# Substitutions in a minibinder against an Rrf2 family protein

The target is an Rrf2 family protein, a putative transcriptional regulator from Eggerthellaceae.

Target sequence: MELTRRCDYACRILRSAYRHRDRFVSVAEISEEEEIPYAFARTIQHDLVQAGYVRTVRGAHGGLQLAIDLSQVTVLDVLHALQGEVTVSACAADPQSCSKSEGCRFNQLWQVADKMLNTLFDSVTLSDMFESTSSNIPASTIEAADEAVRTSLDELLDGRAPTSCAVTCN

Starting binder sequence: PPPTPEQELILAMIRSFEAWLEKNIEEFGGAIGDLLSFLLRIVKRNKEEIKQYFREENEAAANQ

Folding the sequences together gives this model.
Amino acid sequence: MELTRRCDYACRILRSAYRHRDRFVSVAEISEEEEIPYAFARTIQHDLVQAGYVRTVRGAHGGLQLAIDLSQVTVLDVLHALQGEVTVSACAADPQSCSKSEGCRFNQLWQVADKMLNTLFDSVTLSDMFESTSSNIPASTIEAADEAVRTSLDELLDGRAPTSCAVTCN
Amino acid sequence: PPPTPEQELILAMIRSFEAWLEKNIEEFGGAIGDLLSFLLRIVKRNKEEIKQYFREENEAAANQ
């Protein structure tokens, strides 16, 4: 299962609601601010209400507002709520879907990559992500991501080389 | 000394993951794209450390 634009748009809606957390913000304002097509923003708003991340109020002062503390919600939590499991490839999520993937070093790579992605996305809260600029990623987030990558690559280095798998995996 | 065939395979596997990240960064331009770009930087740094580790390992083997 791959990352989707729907999940990216959901994070943008939550970012706008976080930025304007002192009031309700209309879907029209979010659509304009975050450059999301209005019809998609309305559909995704509905999904976020169903997941419990936002609440809505009708009327002239209405719109949507955060319904949950984004310091307690990871990027992975949101992705799971909207699209389910985040995986690099079908082989990594279900090894049987690739009949030549058993013992293959490339299947091992993609399993390691899945661990890296899930660990990274679980180590970053939405509030941290939305408060960061490109130069101001929190040190604790940097350390968690670096540890996750290092641990995952060490597993790749320590993995057993399959003696029966060809170098190329067809 | 050049990498061994197994070391080359490991480096090729890491490059395949880098390519996957680069593709998805290009497709996403928002908050998720920024996180993938950050991850790519960390992966590239760790790949260079692995290359150095392989170089030292091969130098040790050549001196025996």

All structures and changes in binding described here are computed predictions, and none has been checked by experiment.

Design 1. S16A, in the first helix of the starting binder, is predicted to leave the stability of the complex about the same. Alanine rests against the target's Trp110 just as serine does, which suggests that the hydroxyl adds little. The starting sequence remains the template, the best design so far and the one on which the next is built.

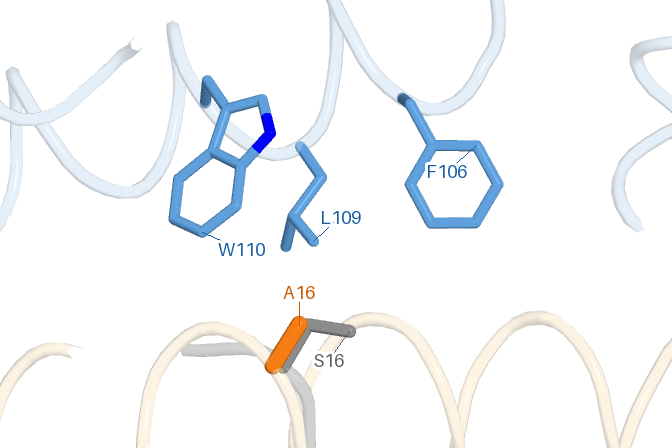
S16A beside target Phe106, Leu109 and Trp110, with the old side chain in gray, the new one in orange and target residues in blue. In every panel, a dashed line is a polar contact in that particular model; the discussion ignores those that don't recur across predictions.

Design 2. R41K and R45V, both in the second helix, make no appreciable difference to predicted stability. Val45 gives up a salt bridge to target Asp146, and Lys41 loses a glancing contact with target Ile137. Salt bridges exposed to water often contribute little, which may be the case here. Neither substitution is kept.

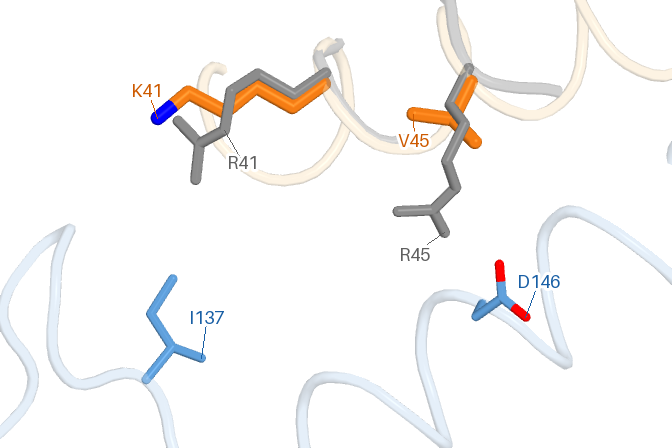
R45V and R41K with target Ile137 and Asp146.

Design 3. With L9W in the first helix, the complex is predicted to be about as stable as before. Leucine lies against target Arg105 and Phe106, whereas tryptophan keeps only Arg105. Binder Met13 also loses Phe106, while gains elsewhere, including binder Ile10 against target Leu156, may compensate. The template keeps Leu9.

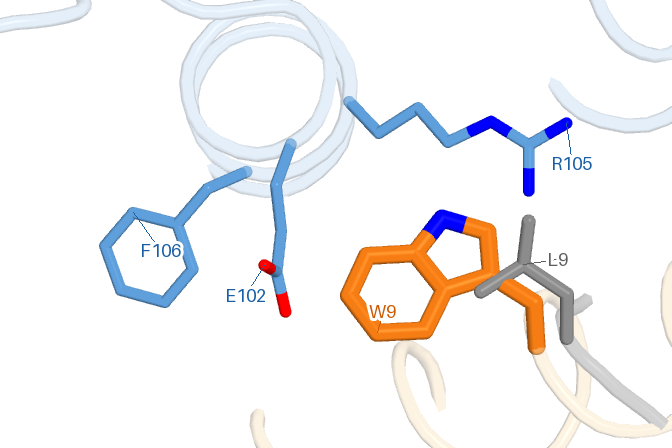
L9W with target Glu102, Arg105 and Phe106.

Design 4. G30K in the loop and I32R in the second helix are together predicted to destabilize the complex. In the template, Gly30 grazes target Asp8 and Arg12, and Ile32 fits against target Cys7, Asp8 and Cys11. The variant cannot be placed reliably, so its contacts are unknown. A long, charged side chain may fit poorly in the space isoleucine fills, or the loop may need glycine's flexibility. Both substitutions are dropped.

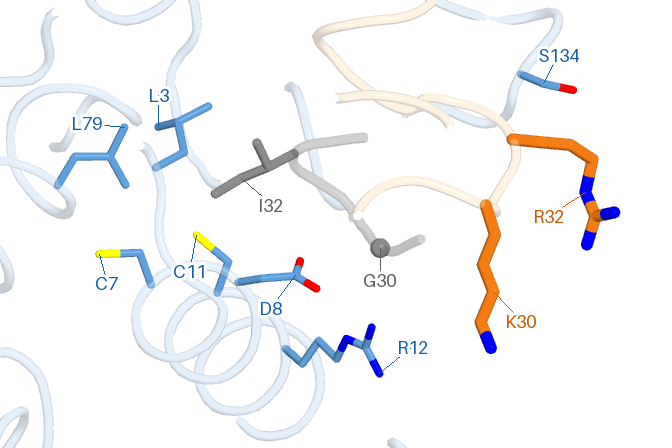
I32R and G30K, overlaid on the template's pose, near target Cys7, Asp8, Cys11 and Arg12.

Design 5. Combining S16F with I32K is predicted to destabilize the complex severely. No dependable binding arrangement emerges to show what replaces the contacts of binder Ser16 and Ile32. Both designs that put a positive charge at position 32 lose ground, suggesting a need for a nonpolar residue, although Phe16 could also crowd target Trp110. The template is unchanged.

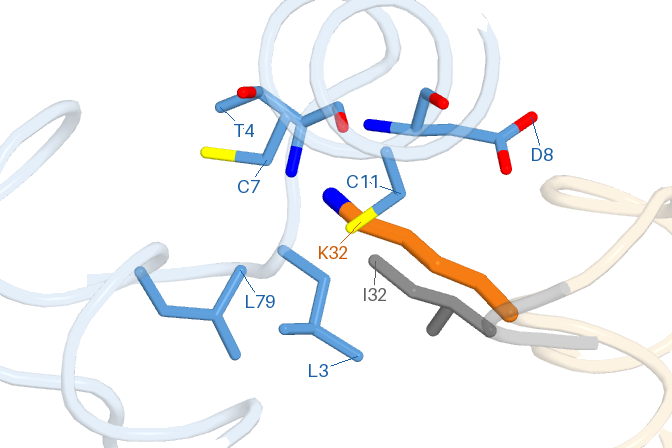
I32K, overlaid on the template's pose, near target Leu3, Cys7, Asp8, Cys11 and Leu79.

Design 6. F28I, at the end of the first helix, is predicted to stabilize the complex. Phenylalanine touches target Leu3, Thr4, Arg5 and Asp8, while isoleucine here keeps Leu3 and Thr4. Binder Glu27 gains a backbone hydrogen bond to target Arg5, and binder Trp20 and Leu39 reach target Leu3 and Leu117, respectively, though binder Leu35 loses target Met129. The smaller hydrophobic side chain may let its neighbors settle closer to the target. This design becomes the template.

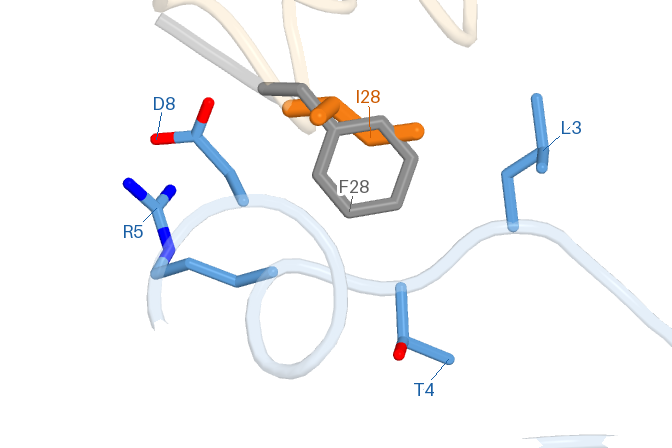
F28I with target Leu3, Thr4, Arg5 and Asp8.

Design 7. The first-helix pair M13I and S16K is predicted to destabilize the complex. Met13 spans target Arg105, Phe106, Leu109 and Leu156, but isoleucine reaches only Leu109 and Trp110. Lys16 stays against target Trp110, while binder Phe17 loses that residue and target Ala113. Flexible methionine may follow this surface better than branched isoleucine, though the effect of the lysine cannot be separated. Neither is carried forward.

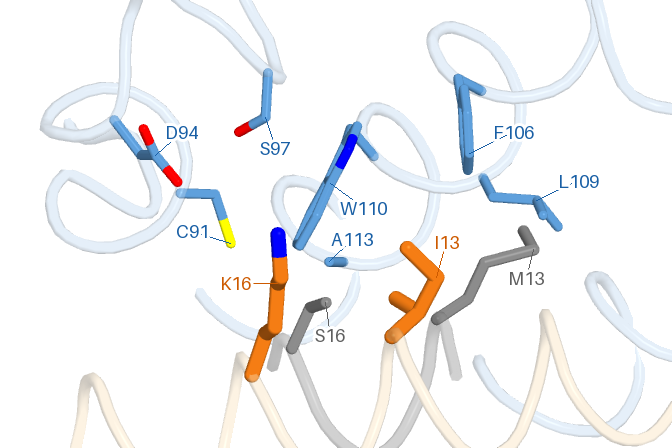
M13I and S16K with target Phe106, Leu109, Trp110 and Ala113.

Design 8. F17A and L21E, further along the first helix, are predicted to destabilize the complex greatly. In the template, Phe17 covers target Trp110, Ala113 and Met116, and Leu21 lightly touches target Leu117. The variant has no trustworthy bound structure. Removing an aromatic ring and placing a charge beside a hydrophobic patch could each be costly, and the template stays as it is.

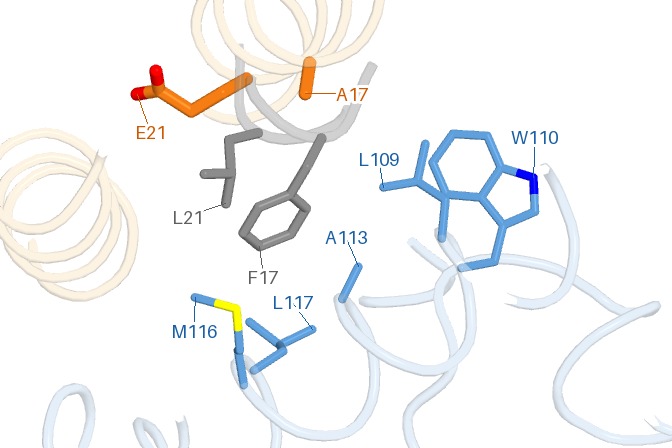
F17A and L21E with target Trp110, Ala113, Met116 and Leu117.

Design 9. L21S on its own is predicted to destabilize the complex strongly. The binder's position becomes uncertain, and the slight contact of Leu21 with target Leu117 does not explain so large an effect. Leucine may instead support the packing between the binder's own helices, a role that would suit neither serine nor the glutamate of design 8. Leu21 is retained.

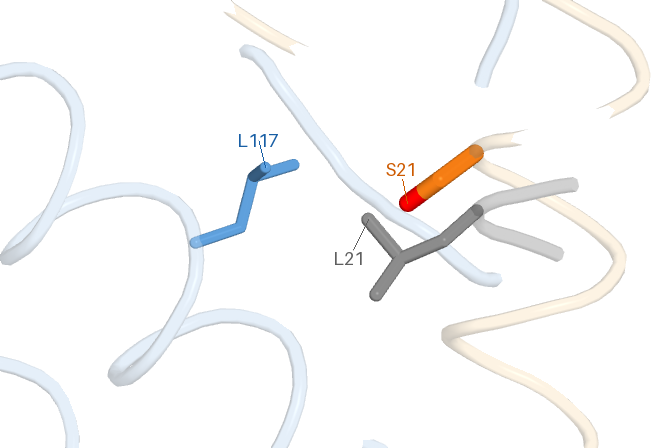
L21S with target Leu117.

Design 10. E6Q in the first helix and L36K in the second are predicted to destabilize the complex markedly. Glu6 loses its salt bridge to target Arg105, and Leu36 its contacts with target Leu3 and Phe121. Neither replacement finds a lasting partner, and the binder shifts on the target. Lysine is plausibly a poor match for those nonpolar residues, but either substitution could contribute. Both are discarded.

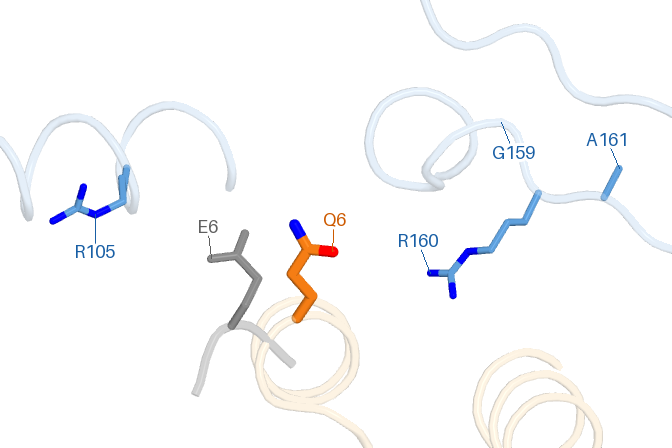
E6Q with target Arg105, Gly159, Arg160 and Ala161.

Design 11. W20Y in the first helix and A31I at the start of the second are predicted to stabilize the complex substantially. Tyr20 keeps tryptophan's contacts with target Val88, Trp110 and Leu117 but loses Leu3. Ile31 preserves alanine's backbone hydrogen bond to target Asp8 and its contact with Met129, and extends to target Cys11, Arg12 and Arg15. Filling space that alanine leaves empty is a likely reason for the gain, although neither substitution is tested alone. Both enter the template.

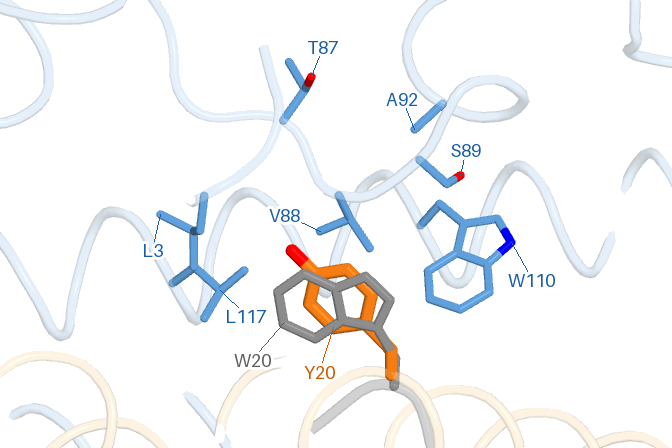
W20Y with target Leu3, Val88, Trp110 and Leu117.

Design 12. F38S, in the second helix, leaves predicted stability essentially unchanged. Phenylalanine lies against target Ile137, Ile142 and Ala145, whereas serine only brushes the isoleucines. Binder Leu35 now reaches target Ile137 and may partly make up the loss. A large side chain at the interface can evidently be dispensable, though the template keeps Phe38.

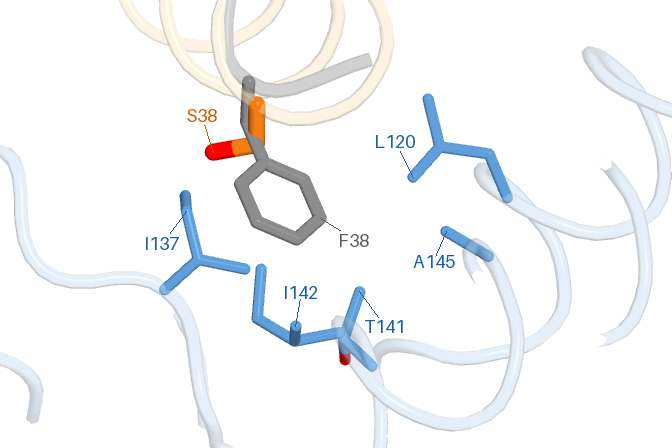
F38S with target Ile137, Ile142 and Ala145.

Design 13. Pairing E6Q with L35I, in the second helix, is predicted to destabilize the complex. Gln6 again lacks the salt bridge to target Arg105. Ile35 keeps target Val75, Phe121 and Met129 but trades Val124 for Leu120, and binder Leu36 loses target Phe121. The cost could come from the missing charge, from altered branching in a hydrophobic pocket, or from both. The template stands.

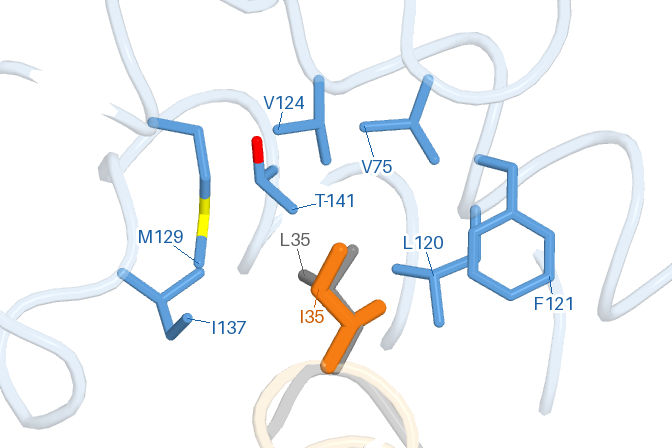
L35I with target Val75, Leu120, Phe121, Val124 and Met129.

Design 14. I42L and N46R, a turn apart in the second helix, are predicted to stabilize the complex. Leu42 touches target Ala145, Asp146 and Val149, as isoleucine does. Arg46 keeps asparagine's contacts with target Val149 and Leu153 and adds a salt bridge to target Asp154. It also lies against the like-charged target Arg150, where a new salt bridge from binder Glu49 may offset the repulsion. These charge pairs could explain the gain, but a contribution from Leu42 cannot be excluded. The template takes both substitutions.

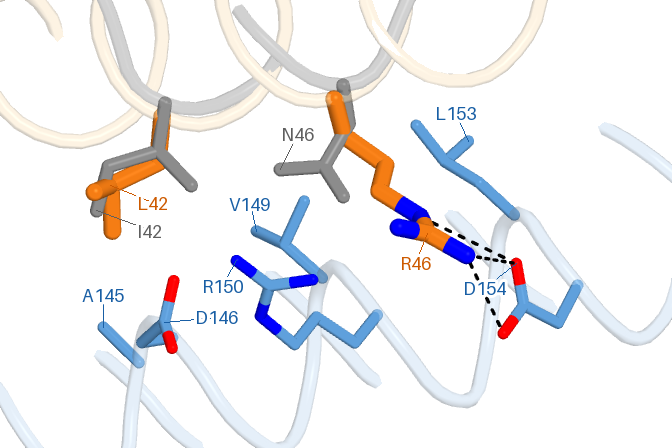
N46R and I42L with target Ala145, Asp146, Val149, Arg150, Leu153 and Asp154.

Design 15. F38A and E57A, both in the second helix, are predicted neither to stabilize nor to destabilize the complex. Ala38 gives up most of the ring's packing against target Leu120, Ile137, Ile142 and Ala145, while binder Leu35 picks up Leu120 and Ile137. Position 57 has no persistent target contact with either side chain. As in design 12, the ring appears optional. Neither substitution is adopted.

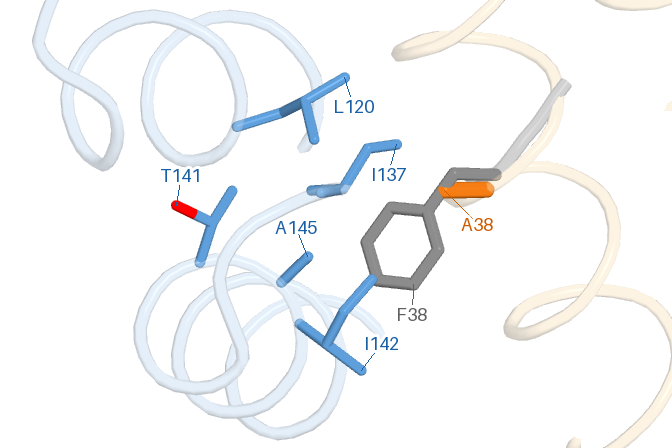
F38A with target Leu120, Ile137, Ile142 and Ala145.

Design 16. I28E is predicted to destabilize the complex. In the current template, Ile28 touches target Leu3, Thr4, Arg5 and Asp8. Glutamate keeps the packing only at Thr4 and forms a hydrogen bond to the Arg5 backbone. Further away, binder Glu49 loses its salt bridge to target Arg150. The new hydrogen bond apparently does not repay the lost packing and the cost of drawing a carboxylate out of water. Ile28 stays.

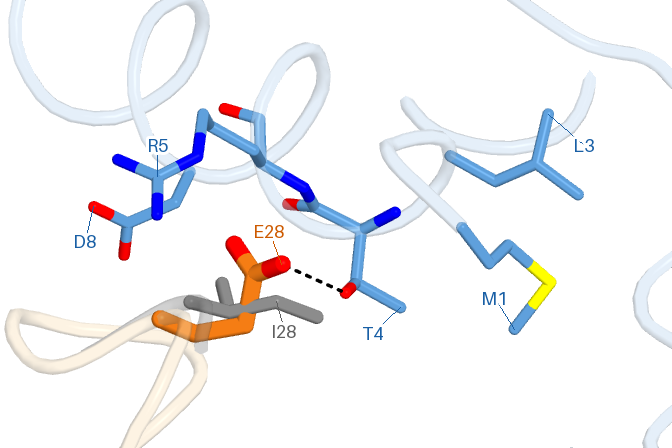
I28E with target Leu3, Thr4, Arg5 and Asp8.

Design 17. E27K in the first helix and Y53E in the second have a neutral predicted effect on the complex. Lys27 keeps the backbone hydrogen bond to target Arg5 and adds a hydrogen bond to the backbone of target Leu3. Glu53 just reaches target Leu157, where tyrosine makes no lasting contact. A bond made through the main chain can survive a charge reversal, which may explain the tolerance at position 27. The template is not replaced.

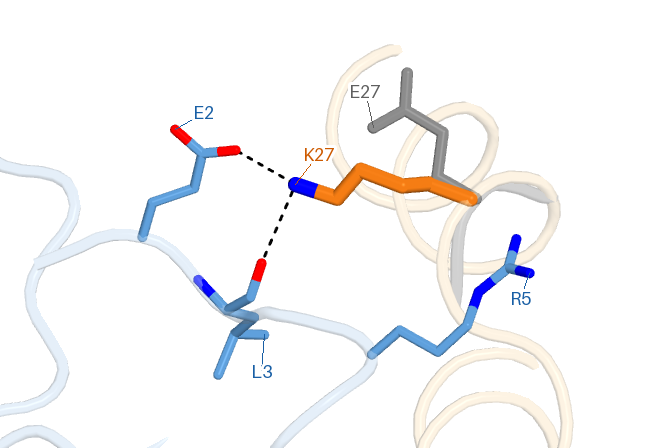
E27K with target Glu2, Leu3 and Arg5.

Design 18. I28V with the loop substitution G30Y gives about the same predicted stability as the template. The shorter Val28 keeps only target Leu3. Where glycine makes little contact, Tyr30 lies against target Arg12 and Arg15, forms hydrogen bonds to target Arg15 and Glu34, and makes a backbone hydrogen bond to target Asp8. Gains in the loop may cancel losses at position 28, though both substitutions could simply be neutral. Neither is kept.

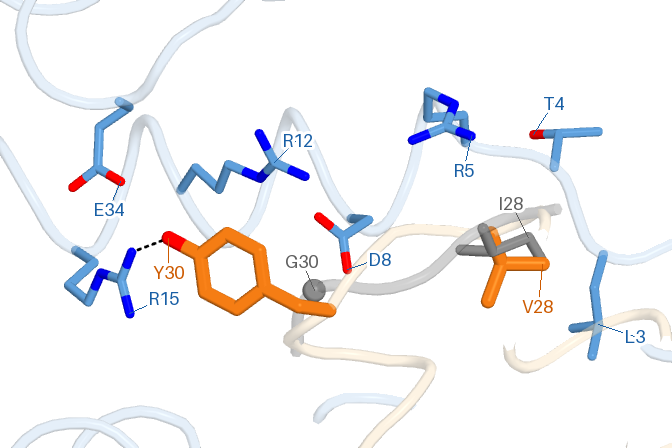
I28V and G30Y with target Leu3, Asp8, Arg12, Arg15 and Glu34.

The best design overall is design 14, which carries W20Y, F28I, A31I, I42L and N46R. It is predicted to form a much more stable complex than the starting binder, and its interface is modeled with confidence.

Final binder sequence: PPPTPEQELILAMIRSFEAYLEKNIEEIGGIIGDLLSFLLRLVKRRKEEIKQYFREENEAAANQ

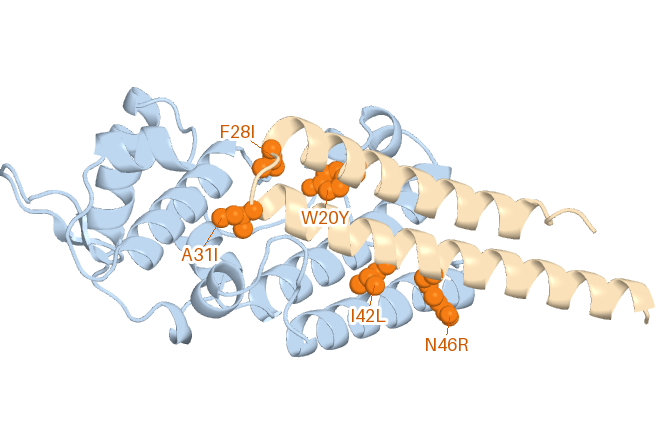
The final complex, with the target in pale blue, the binder in pale orange and the side chains that differ from the start as orange spheres.

Against this target, the predictions favor a broad hydrophobic face across both binder helices. On the first, flexible Met13 and aromatic Phe17 and Tyr20 cover the target surface from Phe106 to Leu117. Leucine is favored at binder position 21 despite its slight contact. At position 28, against the target's N-terminal segment, a medium-sized aliphatic residue suits the site, with isoleucine preferred to phenylalanine or glutamate.

On the second helix, the predictions favor aliphatic residues: Ile31 and Ile32 near target Asp8, Leu35 in the pocket around target Phe121, Leu36 against target Leu3, and Leu42 against target Val149. Charge fits further along, where binder Arg46 and Glu49 pair with target Asp154 and Arg150. The hydroxyl of binder Ser16, the ring of Phe38 and the salt bridge of Arg45 appear dispensable.

The predictions most clearly disfavor serine at binder position 21 and glutamate at 28. Evidence from paired substitutions, which is less certain, also argues against positive charges at 32 and 36, isoleucine at 13 and 35, and removing the charge of Glu6.